An edge of a protein where greasy side chains sit among acidic ones poses an awkward chemical problem. A binder has to cover the hydrocarbon without stranding carboxylates or backbone groups that would otherwise bond to water. The site here, on an HK97 gp10 family phage protein from a Thermoprotei archaeon, was such a mixture, and the binder was a nanobody. Nothing was made or assayed, so every structure and binding effect is a prediction.

The target sequence: MIKLYRKLGRIALKEFSDIVVDVEYREDRLRIHIVDGSFLDVWFSLTIKGKYAYHWERRFINGTVYRWDNARHEKWRSIGTYPHHFHEGTREKVKPFYAAKSPEDNFRKVLKYIRNYLSSRK

The starting nanobody: QVQLQESGGGSVQAGGSLKLSCAASGRTFDFRFMGWFRQAPGQDREFVATIAKNGLAIYADSVKGRFTISRDNAKNTGYLQMNSLKPEDTAVYYCAARVGRGGNIGRGYDYWGQGTQVTVSS

The two are predicted to dock like this:
């Protein structure tokens, strides 16, 4: 697992150097520090093959959380991409997540979402 | 070492404009990021704007459309143009800069200025 987190950290620093300030390799996860003071936590299960979570923490900024995960909760079974799903801004607002085949590409999808969100003209 | 010095702060009436400068000394101004943060009395420091080496500018929602960040590498100086100022913009404004790639634990920015006061009266 540490080799994957190191590879993702290198992707963040090289390909997303415009929004990523630093990476932090924690004992059980990778933390990506974003230019606005928010962070993205990346976690892969050591015991359940293929289980993951991408958690973008913004509660101290504006009360919001963005989370991409594949936890098998019954209330999300009707989502077309089940078990993959995306919590957009709150835990209750759930959308499909069209996960890629590789963790590297999923990570890129998540960071592209964050870049687009932060650079939005709205 | 690098030192960051803010200037251009002061008092203006609501609707007014100010231009902050951040002069870097001690080395070439080739930071991955130069950014601005602010802190009002009794509050946590909050993100205002950052500009990456590739020119991508990211703004806090509260200042979008009113503030413009820029940098002039020939002068080793970054700027924050603040238009349509509001009383809630009153704060000490800090320049911050990120030089290297990550891997070290920290707050994400390597250097901080001493701050310049901006006061917007109604």

Residues are numbered sequentially along each chain, without an antibody numbering scheme. At the start, the nanobody's Arg32 and Phe33 in CDR1 met the target around Val20 and Val21. CDR2 lay against the target's Asp18 and Val35, and Arg98 in CDR3 formed a salt bridge with its Asp22. Each design was compared with the parent, the best design up to that point.

## Design 1: position 54

Aspartate in place of Asn54, in CDR2, was predicted to weaken binding greatly. The asparagine had just grazed the target's Asp18, and the variant had no reliable pose. Since size hardly changed, repulsion between two carboxylates was the likely cause.

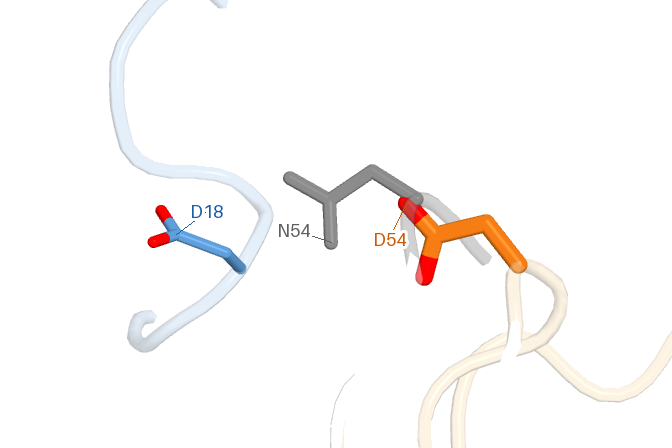
Aspartate in place of Asn54 near target Asp18, with the old side chain gray, the new one orange and target residues blue. Dashes in these pictures mark polar contacts in a single prediction; a bond that most other predictions lack is treated as absent in the text.

## Design 2: positions 33 and 56

With aspartate in place of Phe33 and lysine in place of Leu56, the design ranked far lower. The phenyl ring had covered the target's Asp18 through Val21 as well as Val35, while the CDR2 leucine rested on Asp18. No dependable pose emerged. A carboxylate would be costly to bury among valines, though either substitution could have been responsible.

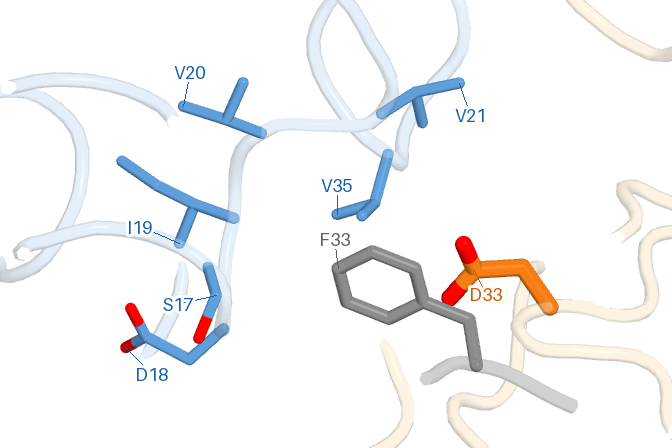
Aspartate in place of Phe33, with target Ser17 through Val21 and Val35.

## Design 3: position 104

Threonine in place of Asn104, in CDR3, was predicted to diminish binding. The asparagine had only brushed the target's Asp22, and the new complex could not be modelled with confidence. So faint a contact did not explain the loss.

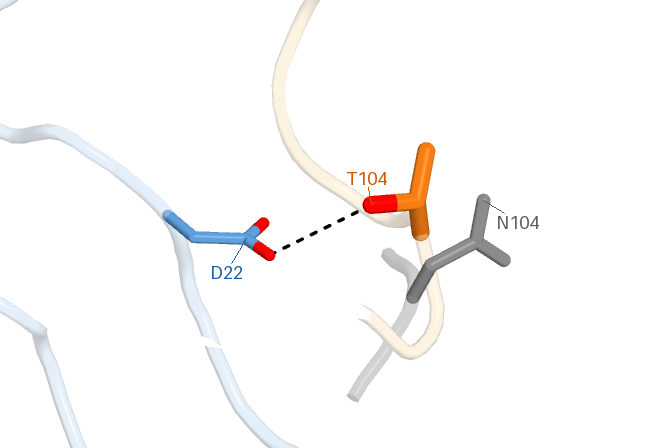
Threonine in place of Asn104, beside target Asp22.

## Design 4: positions 33 and 56

Predicted binding was sharply reduced by alanine in place of Phe33 together with glutamate in place of Leu56. The ring's broad cover of the target's hydrophobic patch was removed, and an acid replaced a leucine that had lain on the target's Asp18. Either might account for the lack of a settled pose.

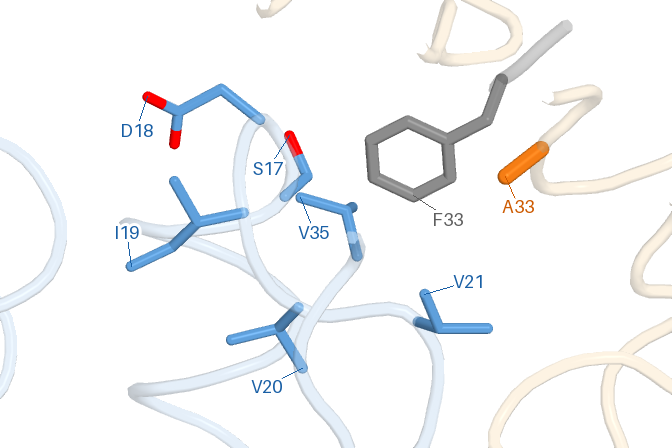
Alanine in place of Phe33, with target Ser17 through Val21 and Val35.

## Design 5: position 105

Asparagine in place of Ile105, in CDR3, was predicted to strengthen binding. The isoleucine had made no lasting contact, whereas the amide hydrogen-bonded to the backbone of the target's Tyr25. Strand backbone offers polar partners that hydrocarbon cannot use, which may explain the gain. It came even though the binder's Ala52 left target Asp18 and its Ile58 left target Ile19. This design became the parent.

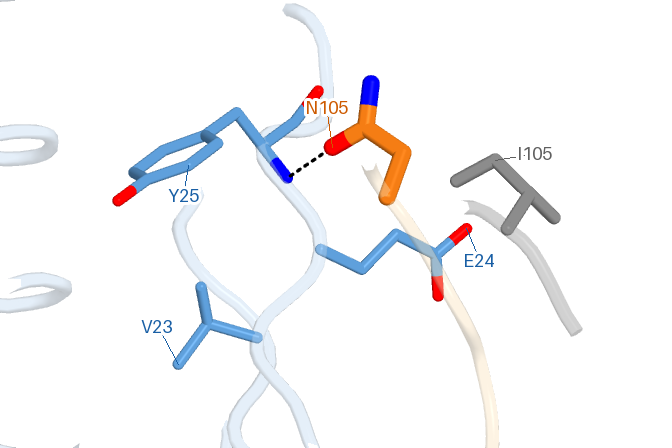
Asparagine in place of Ile105, with target Val23, Glu24 and Tyr25.

## Design 6: positions 50 and 56

Tryptophan in place of Thr50, with valine in place of Leu56, was predicted to be strongly deleterious. In the parent, these CDR2 residues had pressed on the target's Val35 and skimmed its Asp18, respectively. The variant found no convincing pose, perhaps because an indole was too large for a threonine's space.

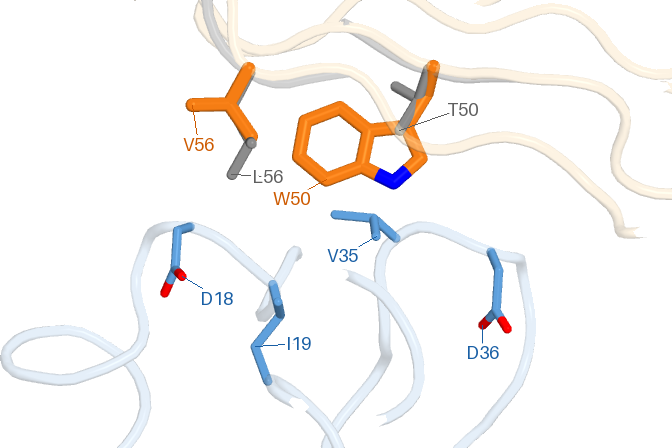
Tryptophan in place of Thr50 and valine in place of Leu56, laid onto the parent's pose, with target Asp18, Ile19, Val35 and Asp36.

## Design 7: positions 50 and 57

Valine in place of Thr50 and leucine in place of Ala57 gave a design that ranked higher. Valine kept the contact with the target's Val35, offering a methyl where threonine had a hydroxyl, a plausibly better match for a nonpolar neighbor. Position 57, also in CDR2, had no steady contact before or after. Elsewhere, the binder's Arg32 gained a hydrogen bond to the backbone of target Ser17, and Phe33 firmed up against target Ile19. The two substitutions could not be credited separately, and both passed into the new parent.

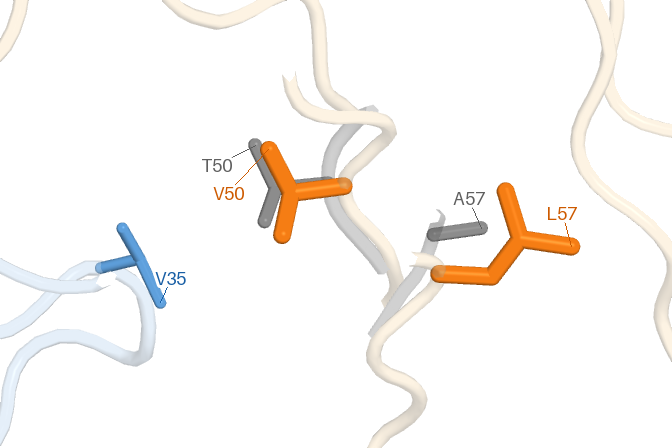
Valine in place of Thr50 and leucine in place of Ala57, with target Val35.

## Design 8: position 104

On this parent, threonine in place of Asn104 was again predicted to weaken binding. A light touch on the target's Asp22 gave way to packing on Val23, and the binder's Arg98 gained a hydrogen bond to the Val21 backbone. But its Asn105 lost the bond to target Tyr25, and its Arg107 came off target His33. A side chain branched close to the backbone may have bent CDR3 unfavorably.

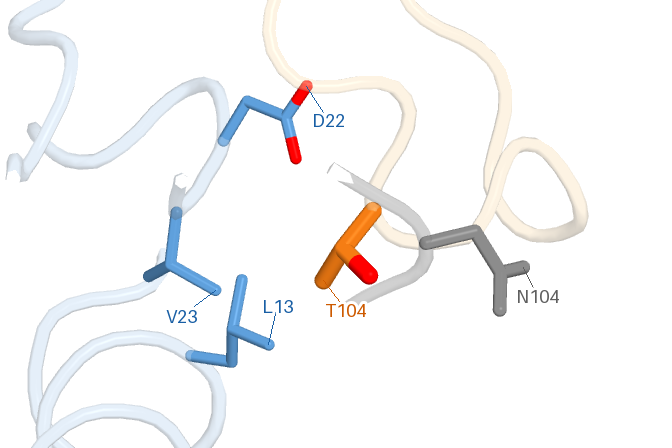
Threonine in place of Asn104, with target Leu13, Asp22 and Val23.

## Design 9: positions 50 and 54

Tyrosine in place of Val50, paired with serine in place of Asn54, ranked far below the parent. The valine had sat against the target's Val35 and the asparagine at the fringe of Asp18, but the variant's pose was uncertain. Crowding by a ring at position 50 was again plausible, although the serine may have contributed.

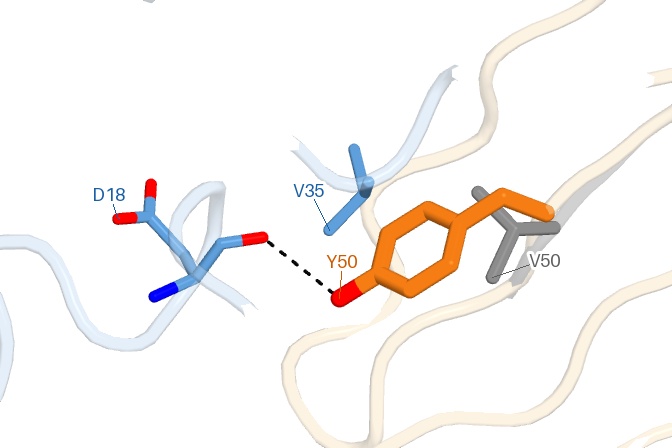
Tyrosine in place of Val50, with target Asp18 and Val35.

## Design 10: positions 33 and 50

Proline in place of Phe33 and isoleucine in place of Val50 were predicted to diminish binding severely. Isoleucine still met the target's Val35, but proline reached only Val21 and Val35. The pose shifted, and the binder's Arg32 lost its hydrogen bonds to the backbone of target Ser17, Val20 and Val21. Proline's rigid ring may have displaced the arginine next door.

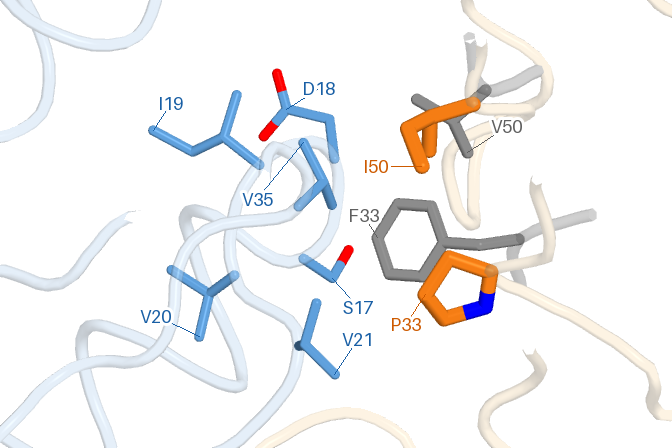
Proline in place of Phe33 and isoleucine in place of Val50, with target Ser17 through Val21 and Val35.

## Design 11: positions 32 and 50

With leucine in place of Arg32 and methionine in place of Val50, predicted binding was greatly reduced. Leucine has no side-chain donors to replace the arginine's bonds to the target backbone at Ser17, Val20 and Val21, and methionine put a longer chain where valine had met target Val35. Either could explain why no trustworthy pose remained.

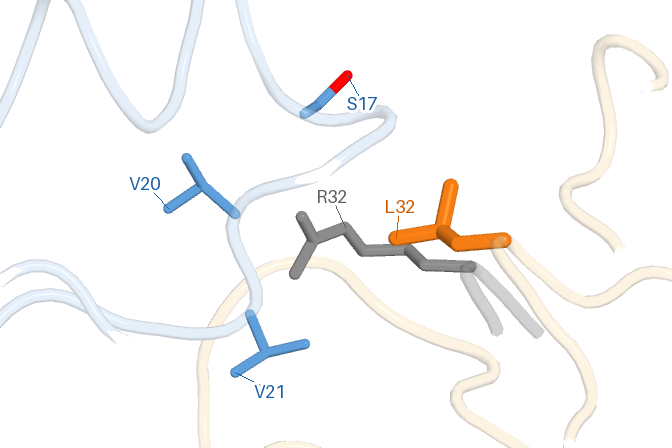
Leucine in place of Arg32, with target Ser17, Val20 and Val21.

## Design 12: positions 33 and 108

The combination of tyrosine in place of Phe33 and aspartate in place of Gly108 was predicted to be highly deleterious. It added a hydroxyl to the ring covering the target's valines, and a charge where the CDR3 glycine had grazed target Val21. The pose was unresolved, possibly because polar groups were forced against hydrocarbon.

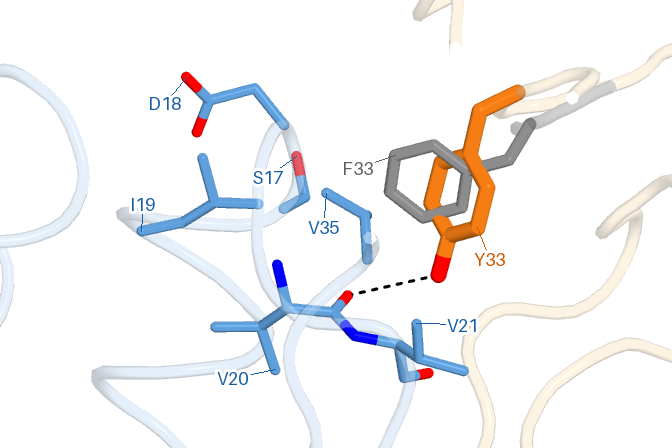
Tyrosine in place of Phe33, with target Ser17 through Val21 and Val35.

## Design 13: positions 33 and 102

Aspartate in place of Phe33, this time with histidine in place of Gly102, ranked much lower. The nanobody docked differently. Of the ring's former partners, aspartate kept only the target's Val21. Position 102 in CDR3, once lightly touching target Leu13 and Asp22, now hydrogen-bonded through its backbone to target Arg26. That bond apparently did not make up for the lost arrangement.

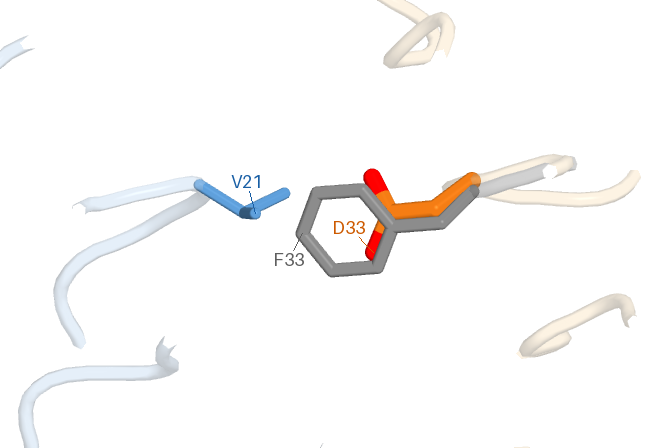
Aspartate in place of Phe33, with the parent laid onto the new pose and target Val21 drawn.

## Design 14: positions 33 and 108

Tryptophan in place of Phe33 and alanine in place of Gly108 were predicted to weaken binding drastically. Both added bulk near the target's Val21, which the phenyl ring had covered and the glycine had brushed. No credible pose was found, suggesting too little room for one or both.

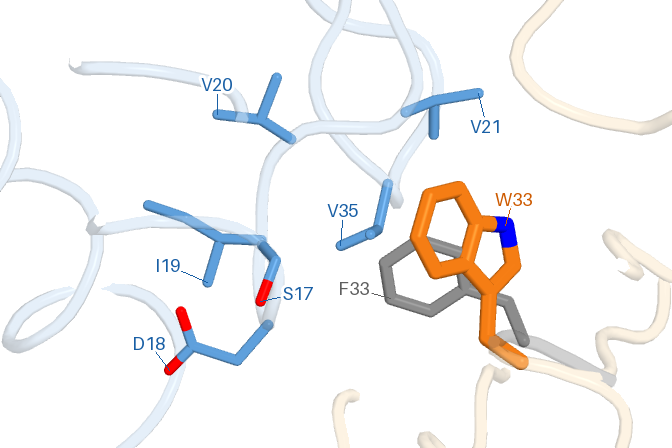
Tryptophan in place of Phe33, laid onto the parent's pose, with target Ser17 through Val21 and Val35.

## Design 15: positions 102 and 106

Predicted binding was much reduced with tyrosine in place of Gly102 and histidine in place of Gly106. The tyrosine only grazed the target's Asp22, losing the glycine's touch on Leu13. Position 106 gave up its backbone hydrogen bond to Asp22 for a glancing contact with target His33. The binder's Arg98 gained a bond to the Val21 backbone, but Phe33 slipped off target Ile19. Glycine permits turns that other residues resist, and CDR3 may have needed them.

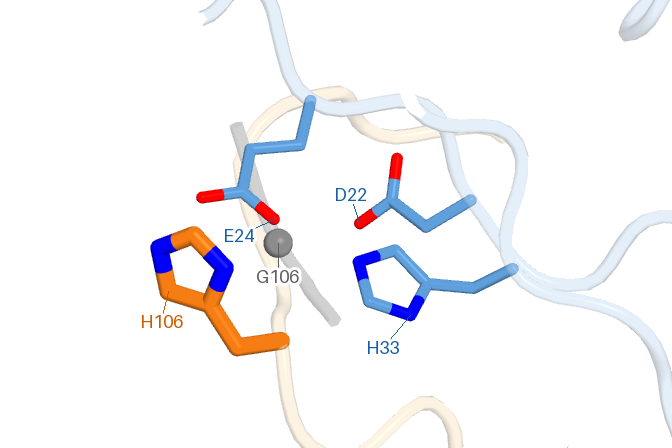
Histidine in place of Gly106, with target Asp22, Glu24 and His33.

## Design 16: positions 33 and 98

Glycine in place of Phe33, together with methionine in place of Arg98, was predicted to boost binding. Glycine kept none of the ring's contacts, and the salt bridge to the target's Asp22 disappeared. Methionine, however, lay on target Val21 and Val35, both previously covered by the ring. The binder's Phe47 gained packing on Val35, Ala52 returned to target Asp18, and Asn54 hydrogen-bonded to that aspartate, while Arg107 left target His33.

Removing the ring may have made room for methionine to take over the hydrophobic patch. Neither substitution was tried alone, so the credit belonged to the pair, and this design became the parent.

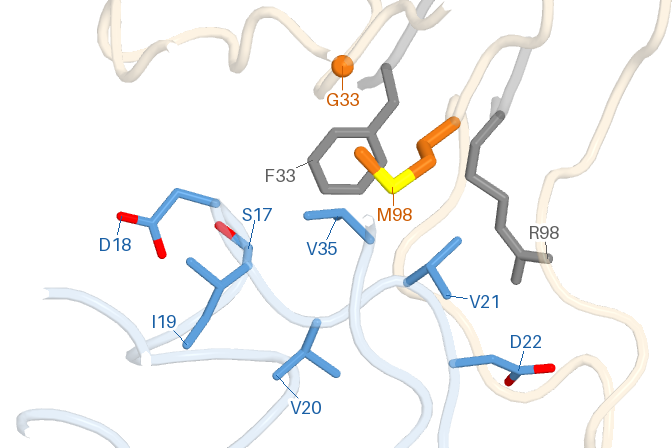
Glycine in place of Phe33 and methionine in place of Arg98, with target Ser17 through Asp22 and Val35.

## Design 17: position 102

Methionine in place of Gly102 ranked far lower. The glycine had lain lightly against the target's Leu13, Val21 and Asp22, whereas methionine merely skimmed target Arg26 in a different pose. With no second substitution involved, this suggested that a large side chain here was enough to upset the fit of CDR3.

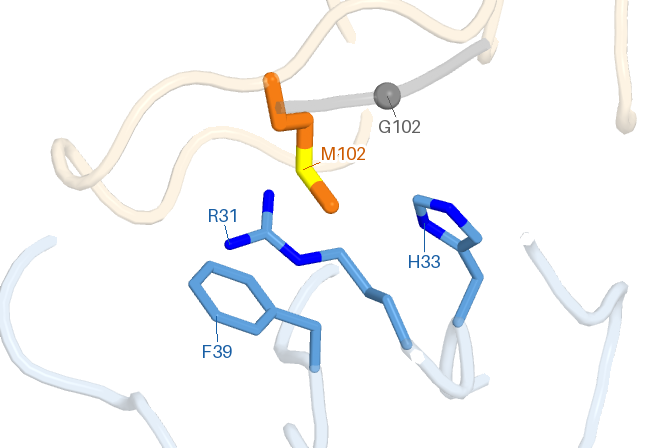
Methionine in place of Gly102, with the parent laid onto the new pose and target Arg31, His33 and Phe39 drawn.

## What the target wants

The best overall was design 16, which carried Gly33, Val50, Leu57, Met98 and Asn105. It ranked far higher than the starting nanobody, and its interface was modelled with confidence.

Its sequence: QVQLQESGGGSVQAGGSLKLSCAASGRTFDFRGMGWFRQAPGQDREFVAVIAKNGLLIYADSVKGRFTISRDNAKNTGYLQMNSLKPEDTAVYYCAAMVGRGGNNGRGYDYWGQGTQVTVSS

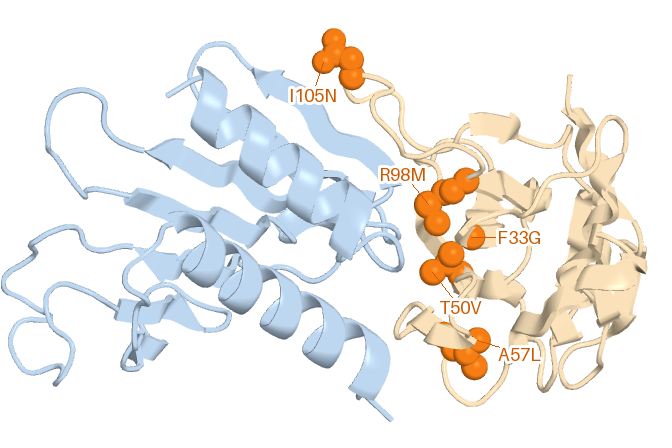
The final complex, with the target pale blue, the binder pale orange and side chains that differ from the start as orange spheres.

The predictions favored nonpolar cover for the target's Val21 and Val35, supplied by the binder's Phe47, Val50, Met98 and Tyr109. Position 50 did best with a compact side chain, and Met98 was favored in partnership with Gly33. Every replacement of Phe33 that kept Arg98 fared badly, though each came with another substitution.

Around that patch, the predictions favored hydrogen-bond donors. The binder's Arg32 held the target backbone at Ser17, Val20 and Val21, and its neutral Asn54 met target Asp18. The CDR3 backbone from Gly103 through Arg107 gripped target Asp22 with no salt bridge needed, and Asn105 now took part in that grip rather than bonding to Tyr25. At the margin, the binder's Ile58 rested on target Leu118, and its Asp61 paired with target Arg121.

The predictions argued against an acid facing the target's Asp18, threonine at binder position 104 and large side chains at 102. Less certainly, because they were tried only in pairs, they also argued against rings at binder position 50 and against giving up Arg32, Gly106 or Gly108.